We start with a nanobody designed against a DUF1904 domain-containing protein from Mollicutes. All the structures and binding outcomes here are computed, not measured.

The target: MPIIKFSGLEKEQVNQFSKNIQTIAELVKADPKNIFVIWENSEVFVTEPSTKPIYVTVEWMARPDKEQLLADFIVDYFKDYSQKVWVFFTDVNSKLYAHRKKLG

The starting nanobody: EVQLVESGGGLVQPGGSLRLSCAASGFTLSPVNIIGWVRRAPGKGEELVARIFRLIDDTYYADSVKGRFTISADISKNTAYLQMNSLRVEDTAVYYCARLLSLKTYSNPNNIWGQGTLVTVSS

In silico complex, binder last:
């Protein structure tokens, strides 16, 4: 269940990215219903702002075999817009609760 | 405006070859874009002929065309191609290029479709 969070983009740029959820799910062998794309309404400040920096955080149960694939997709998707796309992965535990029970 | 425009169709004898082109405008055919060719023959449904996903160097061909057709893309020309060799009468169809949002299906309403190019294989 990857939770993909974008900072340094407009809401519509992230909305357009989210149309690729099915492709991402197939790429990383995940259920598309378990992929979340989040627009973080925040700016990224760097020494070279003309690079249009994008900061991406992915919260995911450890999937080291798929991290490069997802990172490559994100970087390539934005490469014509940004010169600085950074993708960080944060391992999350299985303590997921929904529907009044533990799911993970 | 986002468009795909096919070209290269025509009349060809059995055993001949054609190369179809699919020029993209309004977006870049980058490695994350899945490009496919779908054909519709008279009186038949649609068939996914070939699909390419360059991010992972993944290609698909329908069994009916394996070994005869080759899908490719030239990013510098923003164009995808379908090389069709050893053509048969059964290959007669309108060929549509598409940017797909799935490796497995071509029914997504957000897919981008060209208008099609006719290929006729007959003596």
């Amino acid at each position: 269940m990857p939770i993909i969070k974008f900072s340094g983009l407009e809401k519509e740029q992230v909305n357009q990215f989210s149309k690729n959820i099915q492709t991402i799910a197939e790429l990383v062998k995940a259920d598309p219903k378990n992929i979340f794309v989040i627009w973080e309404n925040s700016e990224v400040f760097v020494t070279e702002p003309s690079t249009k920096p994008i900061y991406v955080t992915v919260e995911w149960m450890a999937r080291p075999d798929k991290e490069q694939l997802l990172a490559d997709f994100i970087v390539d998707y934005f490469k014509d817009y940004s010169q600085k796309v950074w993708v960080f992965f944060t391992d999350v535990n299985s303590k997921l609760y929904a529907h009044r029970k533990k799911l993970g | 405006e986002v468009q795909l425009v096919e070209s290269g169709g025509g009349l060809v004898q059995p055993g001949g070859s054609l190369r179809l082109s699919c020029a993209a405008s309004g977006f870049t055919l980058s490695p994350v874009n899945i490009i496919g060719w779908v054909r519709r023959a008279p009186g038949k449904g649609e068939e996914l002929v070939a699909r390419i996903f360059r991010l992972i160097d993944d290609t698909y061909y329908a069994d009916s065309v394996k070994g005869r057709f080759t899908i490719s893309a030239d990013i510098s020309k923003n164009t995808a191609y379908l090389q069709m060799n050893s053509l048969r009468v059964e290959d007669t169809a309108v060929y549509y290029c598409a940017r797909l949002l799935s490796l497995k299906t071509y029914s997504n309403p957000n897919n981008i479709w060209g208008q099609g190019t006719l290929v006729t294989v007959s003596s």

The nanobody sets its three CDR loops against the target's helices. In CDR1, V32 nestles against target F73, D76 and Y77, and I34 rests on target T23. In CDR2, F53, L55 and I56 cover a patch formed by target L27, D72 and F73. CDR3 makes hydrogen bonds to target T23 and E26. Each mutant is built from, and compared with, the best design so far, which we call the reference.

## L55R/S102R

The double mutation L55R/S102R is predicted to weaken binding greatly. In the reference, L55 lies against target D72 and F73, and S102 hydrogen-bonds to target E26. Arginine might seem a natural partner for those acids, but the mutant cannot be placed reliably on the target. Its side chains may be too long, though we cannot tell which is responsible.

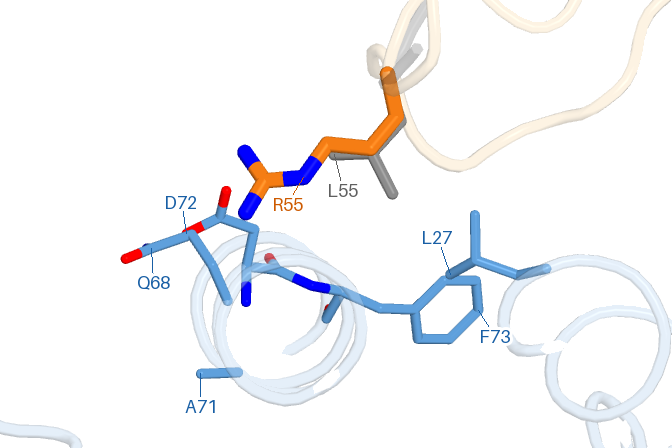
L55R laid onto the reference pose, with the old side chain gray, the new one orange, and target L27, Q68, A71, D72 and F73 blue. Dashes in these pictures mark polar contacts in a single prediction; the text counts only contacts that most of the models share.

## K104F

K104F, in CDR3, is expected to enhance affinity and becomes the reference. The lysine leans on target E26 without forming a salt bridge, and phenylalanine takes over that contact. Its ring probably offers a broader surface to the nonpolar stem of the glutamate.

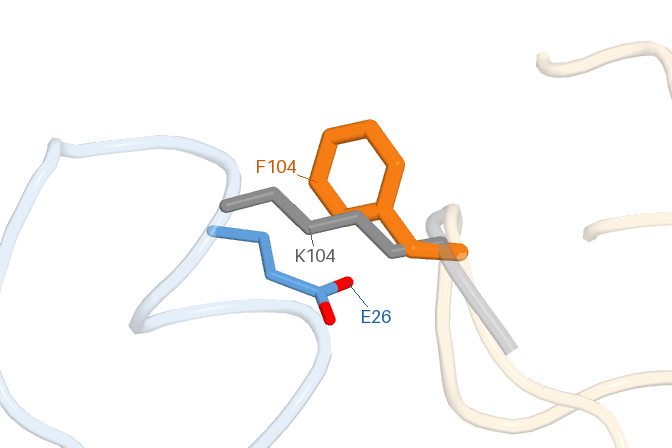
K104F beside target E26.

## S102K

With S102K, the nanobody is predicted to bind far worse. The serine hydrogen-bonds to target E26, whereas the lysine mutant has no dependable binding position. This part of CDR3 likely sits so close to the helix that a small hydroxyl fits and a long chain does not, even with a complementary charge.

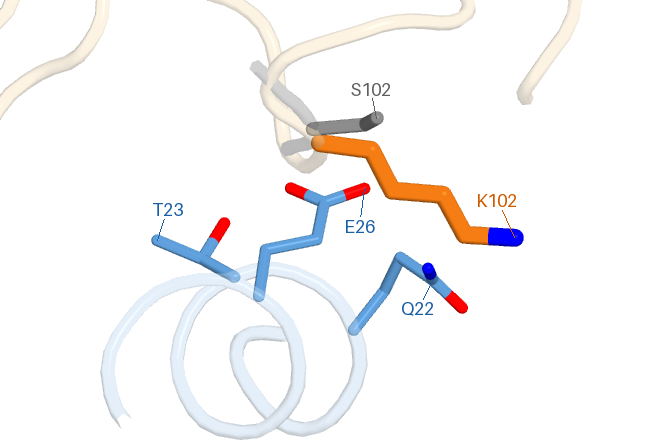
S102K overlaid on the reference pose, with target Q22, T23 and E26.

## I34D

I34D, in CDR1, is computed to be strongly unfavorable. Isoleucine rests on target T23, and with aspartate no convincing complex emerges. A plausible reason is the cost of stripping water from a carboxylate to press it against the threonine.

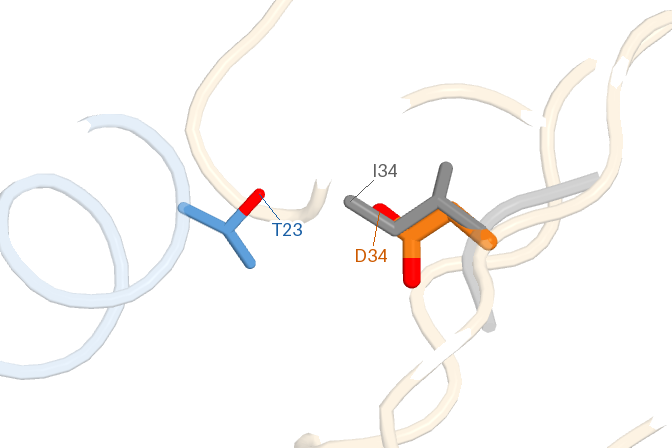
I34D near target T23, superimposed on the reference pose.

## P31S/Y106I

Together, P31S/Y106I are expected to help, and we carry both forward. Binder position 31 goes from touching target D76 to hydrogen-bonding with it, while S30 and the V32 backbone give up their bonds to that aspartate. Binder L55 also reaches target L27. Position 106 has no lasting target contact before or after, but the mutations arrive together, so neither can take the credit.

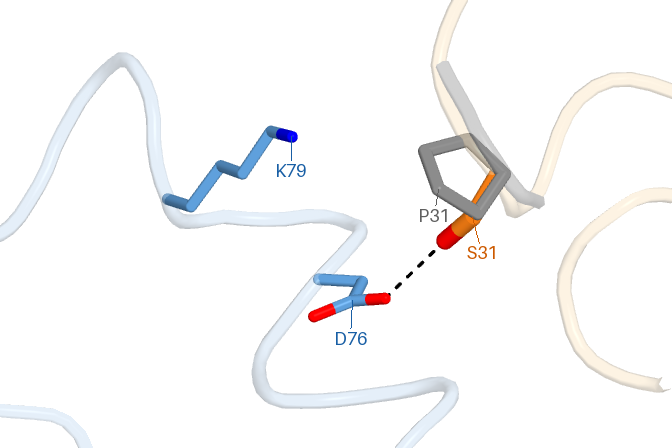
P31S with target D76 and K79.

## I56M/L101S

I56M/L101S is expected to reduce affinity sharply. M56 keeps the contact with target L27 and adds L69, although binder L55 slips off L27. S101 retains the backbone hydrogen bond to target T23 but loses the leucine's packing against target K19. That lost nonpolar contact could be the problem, but the methionine may contribute too.

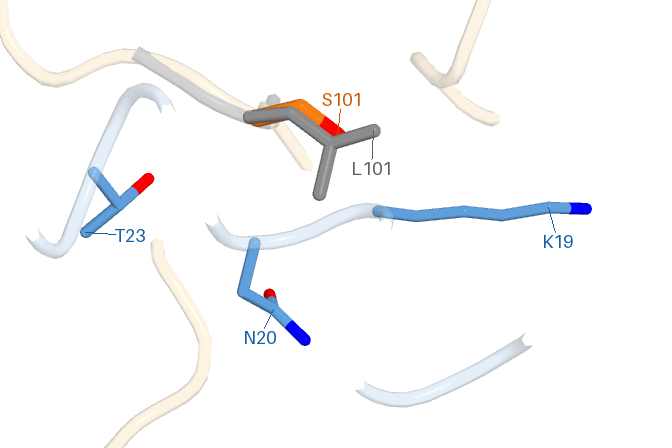
L101S with target K19, N20 and T23.

## I34P

I34P is predicted to strengthen binding, giving us a new reference. Proline sits on target T23 as isoleucine does, but its neighbors rearrange. Binder N33 gains a hydrogen bond to target N20, F53 trades target F73 for T23, and L55 trades target L27 for D76. The compact, rigid ring may seat the loops better while keeping this contact nonpolar.

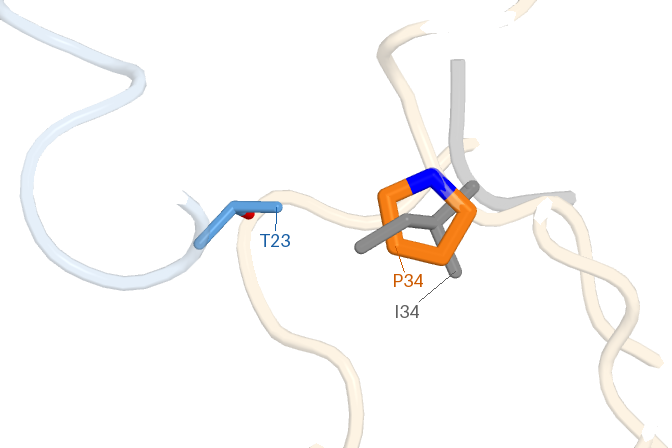
I34P against target T23.

## S31R

S31R leaves predicted binding about the same, so serine stays. Arginine replaces the hydrogen bond to target D76 with a salt bridge and some packing. The price of desolvating and ordering a long, charged side chain may cancel that gain.

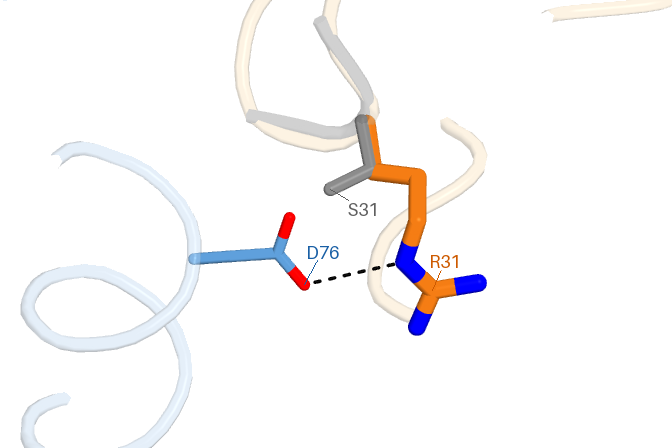
S31R beside target D76.

## P34I/F104L

The pair P34I/F104L is expected to hurt. I34 still meets target T23, and L104 still meets target E26. However, binder N33 loses its bond to target N20, and both F53 and the S102 backbone let go of T23. Undoing the proline probably explains some of the decline, given the single mutant we have seen; the leucine's share is unknown.

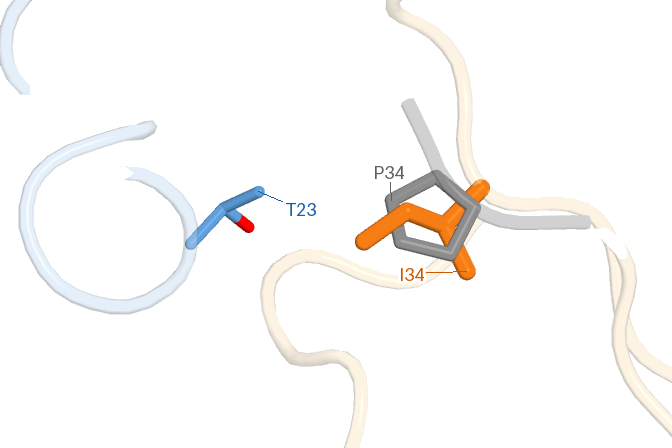
P34I next to target T23.

## F53I

In CDR2, F53I is predicted to weaken binding substantially. The phenylalanine lies against target T23, whereas isoleucine contacts target L27 instead, and binder L55 comes away from target D76. The large, flat ring seems to fill a space that a smaller, branched side chain cannot.

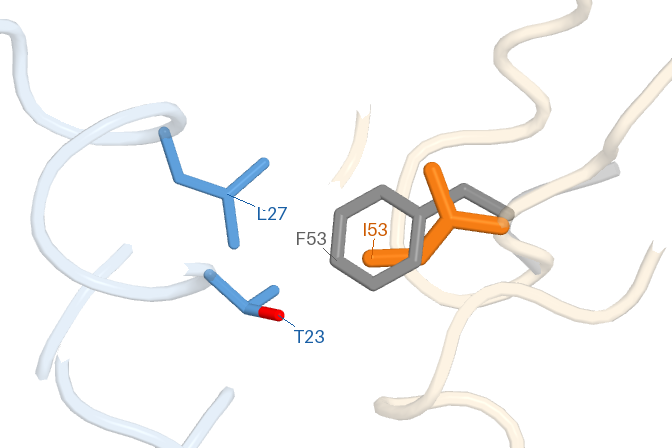
F53I with target T23 and L27.

## N110Q

N110Q is computed to be roughly neutral and is not kept. The asparagine, in CDR3, only grazes target K19, while the longer glutamine settles against it. Extra contact with a flexible lysine is apparently worth little from this position.

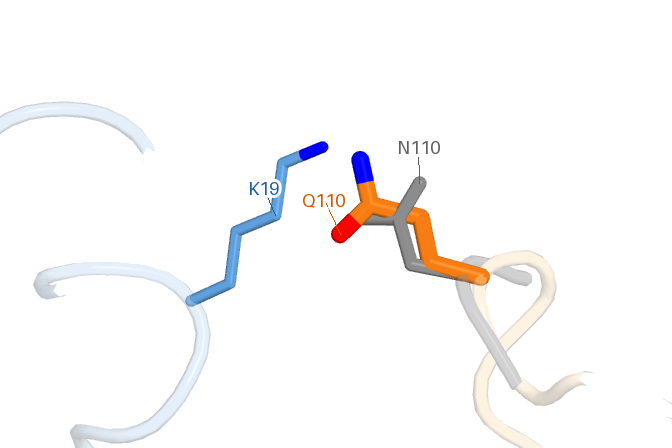
N110Q beside target K19.

## V32I/L103W

The V32I/L103W mutant is predicted to bind much worse. In the reference, V32 fits against target F73, D76 and Y77, and L103 holds target E26 through packing and a backbone hydrogen bond. With both enlarged, the nanobody's placement becomes uncertain. Crowding at either site is a reasonable guess.

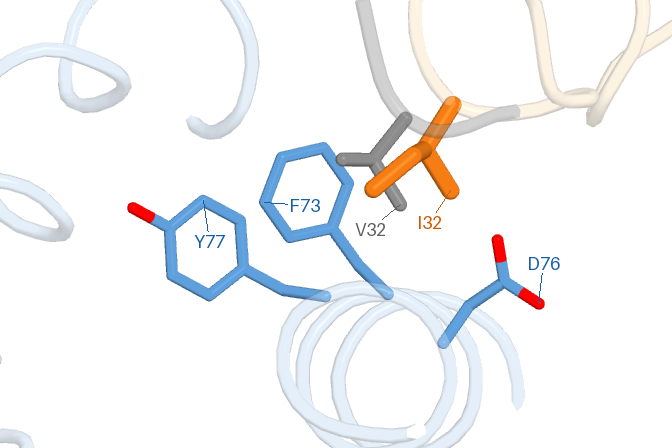
V32I among target F73, D76 and Y77.

## I56V

I56V is expected to make little difference to affinity, and we keep isoleucine. One carbon shorter, valine draws back from target L27 and only brushes it and L69. This suggests that close packing by binder position 56 contributes little.

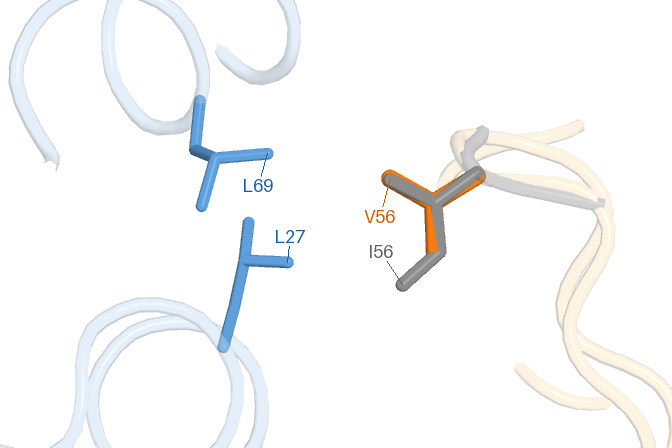
I56V with target L27 and L69.

## L101E

L101E is expected to hurt considerably. The backbone hydrogen bond to target T23 survives, and binder F53 picks up target F73, but the packing against target K19 disappears with no salt bridge to replace it. The lysine appears to serve here as a hydrocarbon surface, better matched by leucine than by an opposite charge.

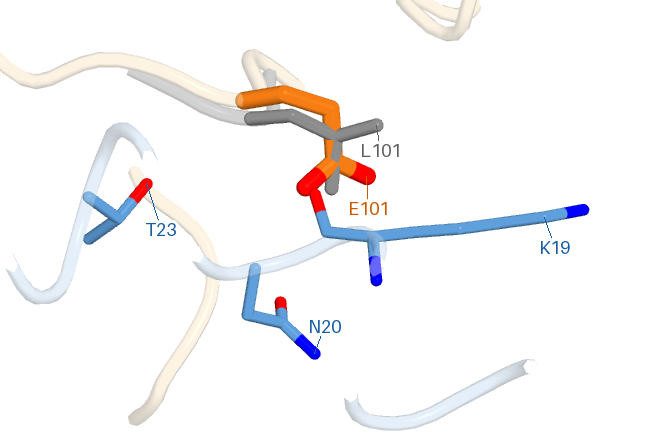
L101E with target K19, N20 and T23.

## F104Y

Predicted affinity is essentially unchanged by F104Y, so the reference stands. Both rings lie against target E26, and the added hydroxyl makes no new hydrogen bond to the target. The shared aromatic surface is presumably what counts.

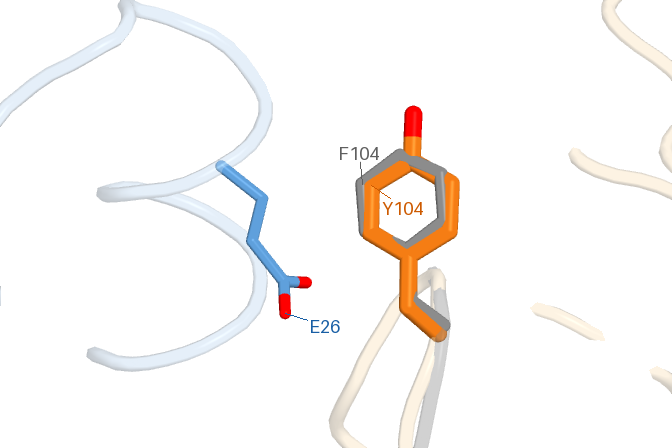
F104Y against target E26.

## L55K

L55K is computed to be highly unfavorable. The leucine sits against target D72, F73 and D76, and the lysine mutant finds no well-defined way to dock. Despite the flanking acids, this spot seems to need a hydrophobic partner for F73. That would also fit the earlier double mutant containing L55R.

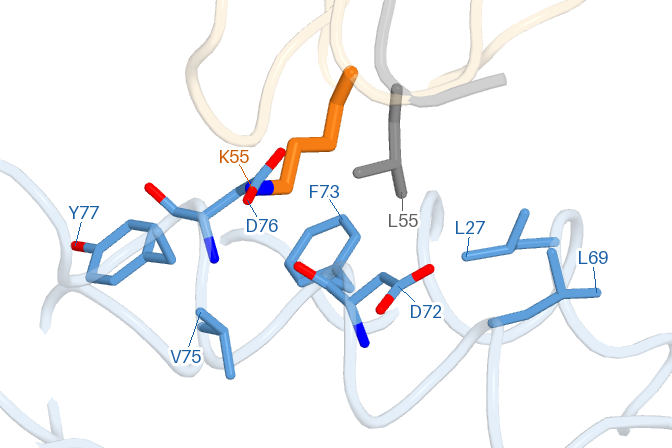
L55K laid onto the reference pose, with target L27, L69, D72, F73, V75, D76 and Y77.

## N33S

The N33S mutant is predicted to bind about as well as the reference, which we retain. Serine drops the hydrogen bond to target N20, while binder F53 regains target F73. Either the bond is worth little, since water can replace it, or the new packing compensates.

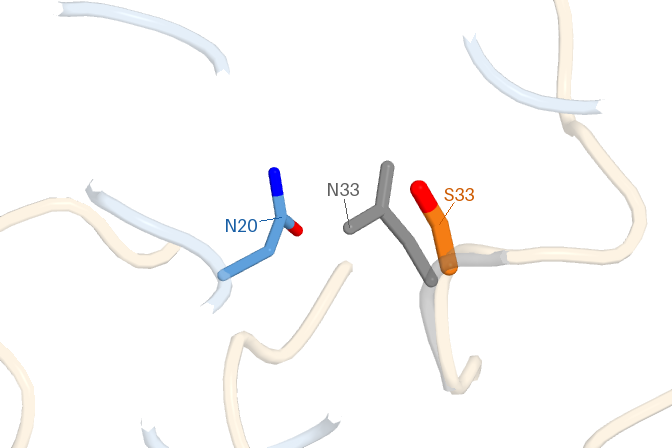
N33S near target N20.

## F53L/L101I

F53L/L101I is expected to reduce affinity markedly. Binder position 53 shifts from target T23 to L27, and I56 loses its own contact with L27. I101 adds a backbone-to-backbone hydrogen bond with target T23 but leaves target K19, and binder S102 loses its backbone bond to T23. Both mutations echo earlier losses at these positions, suggesting that shape matters as well as hydrophobicity, though we cannot divide the blame.

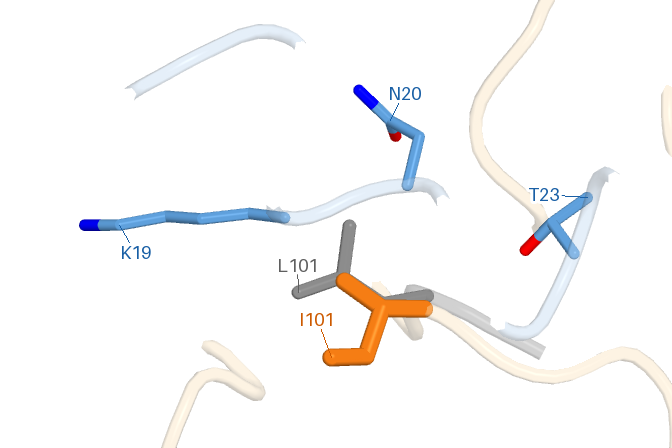
L101I with target K19, N20 and T23.

## V32I/L101D

V32I/L101D is predicted to weaken binding severely. The reference has V32 against target F73, D76 and Y77, and L101 against target K19 with a backbone bond to T23. The mutant gives no trustworthy arrangement to compare. Aspartate may suffer as glutamate does at position 101, while V32I is never tested alone, so its effect remains open.

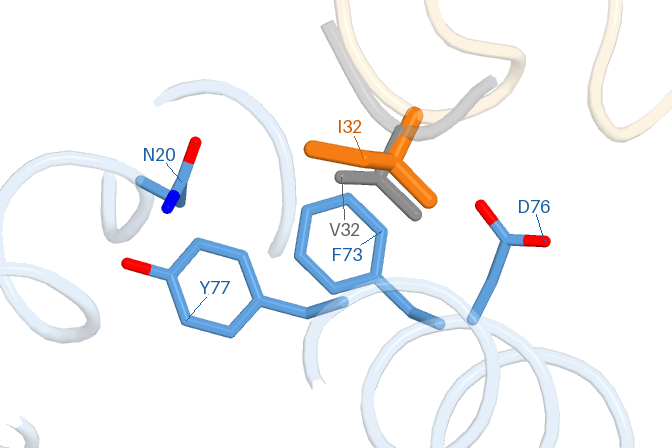
V32I with target N20, F73, D76 and Y77.

## What this target wants

The best design carries P31S/I34P/K104F/Y106I. It is predicted to bind far better than the start, and its interface is modelled with confidence.

Its sequence: EVQLVESGGGLVQPGGSLRLSCAASGFTLSSVNPIGWVRRAPGKGEELVARIFRLIDDTYYADSVKGRFTISADISKNTAYLQMNSLRVEDTAVYYCARLLSLFTISNPNNIWGQGTLVTVSS

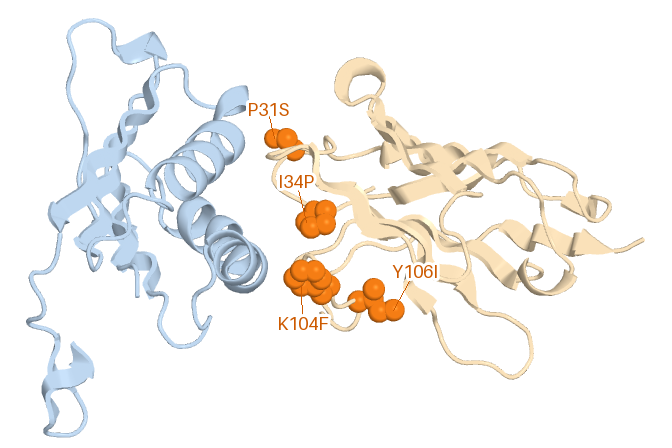
The whole final complex, with the target pale blue, the binder pale orange, and the side chains that differ from the start as orange spheres.

The predictions favor closely fitted nonpolar side chains against these helices. The clearest cases are the binder's aromatic F53 on target T23, L55 on target D72, F73 and D76, and L101 on target K19. Proline is preferred at binder position 34, also on T23, and an aromatic ring, either phenylalanine or tyrosine, at position 104 over target E26. Binder V32 and L103 are sensible to keep, though the evidence comes only from double mutants.

Among the polar contacts, the predictions favor a small serine at binder position 102, where CDR3 hydrogen-bonds to target T23 and E26 largely through its backbone. Binder position 31 can meet target D76 with serine or arginine, and positions 33, 56 and 110 tolerate the conservative mutations tried.

What to avoid is adding charge simply because the target has an opposite charge nearby. Lysine at binder position 55 or 102 and glutamate at 101 all carry large predicted penalties, as does aspartate at 34 beside the neutral threonine. On this surface, the predictions favor matching shape first, even against charged residues.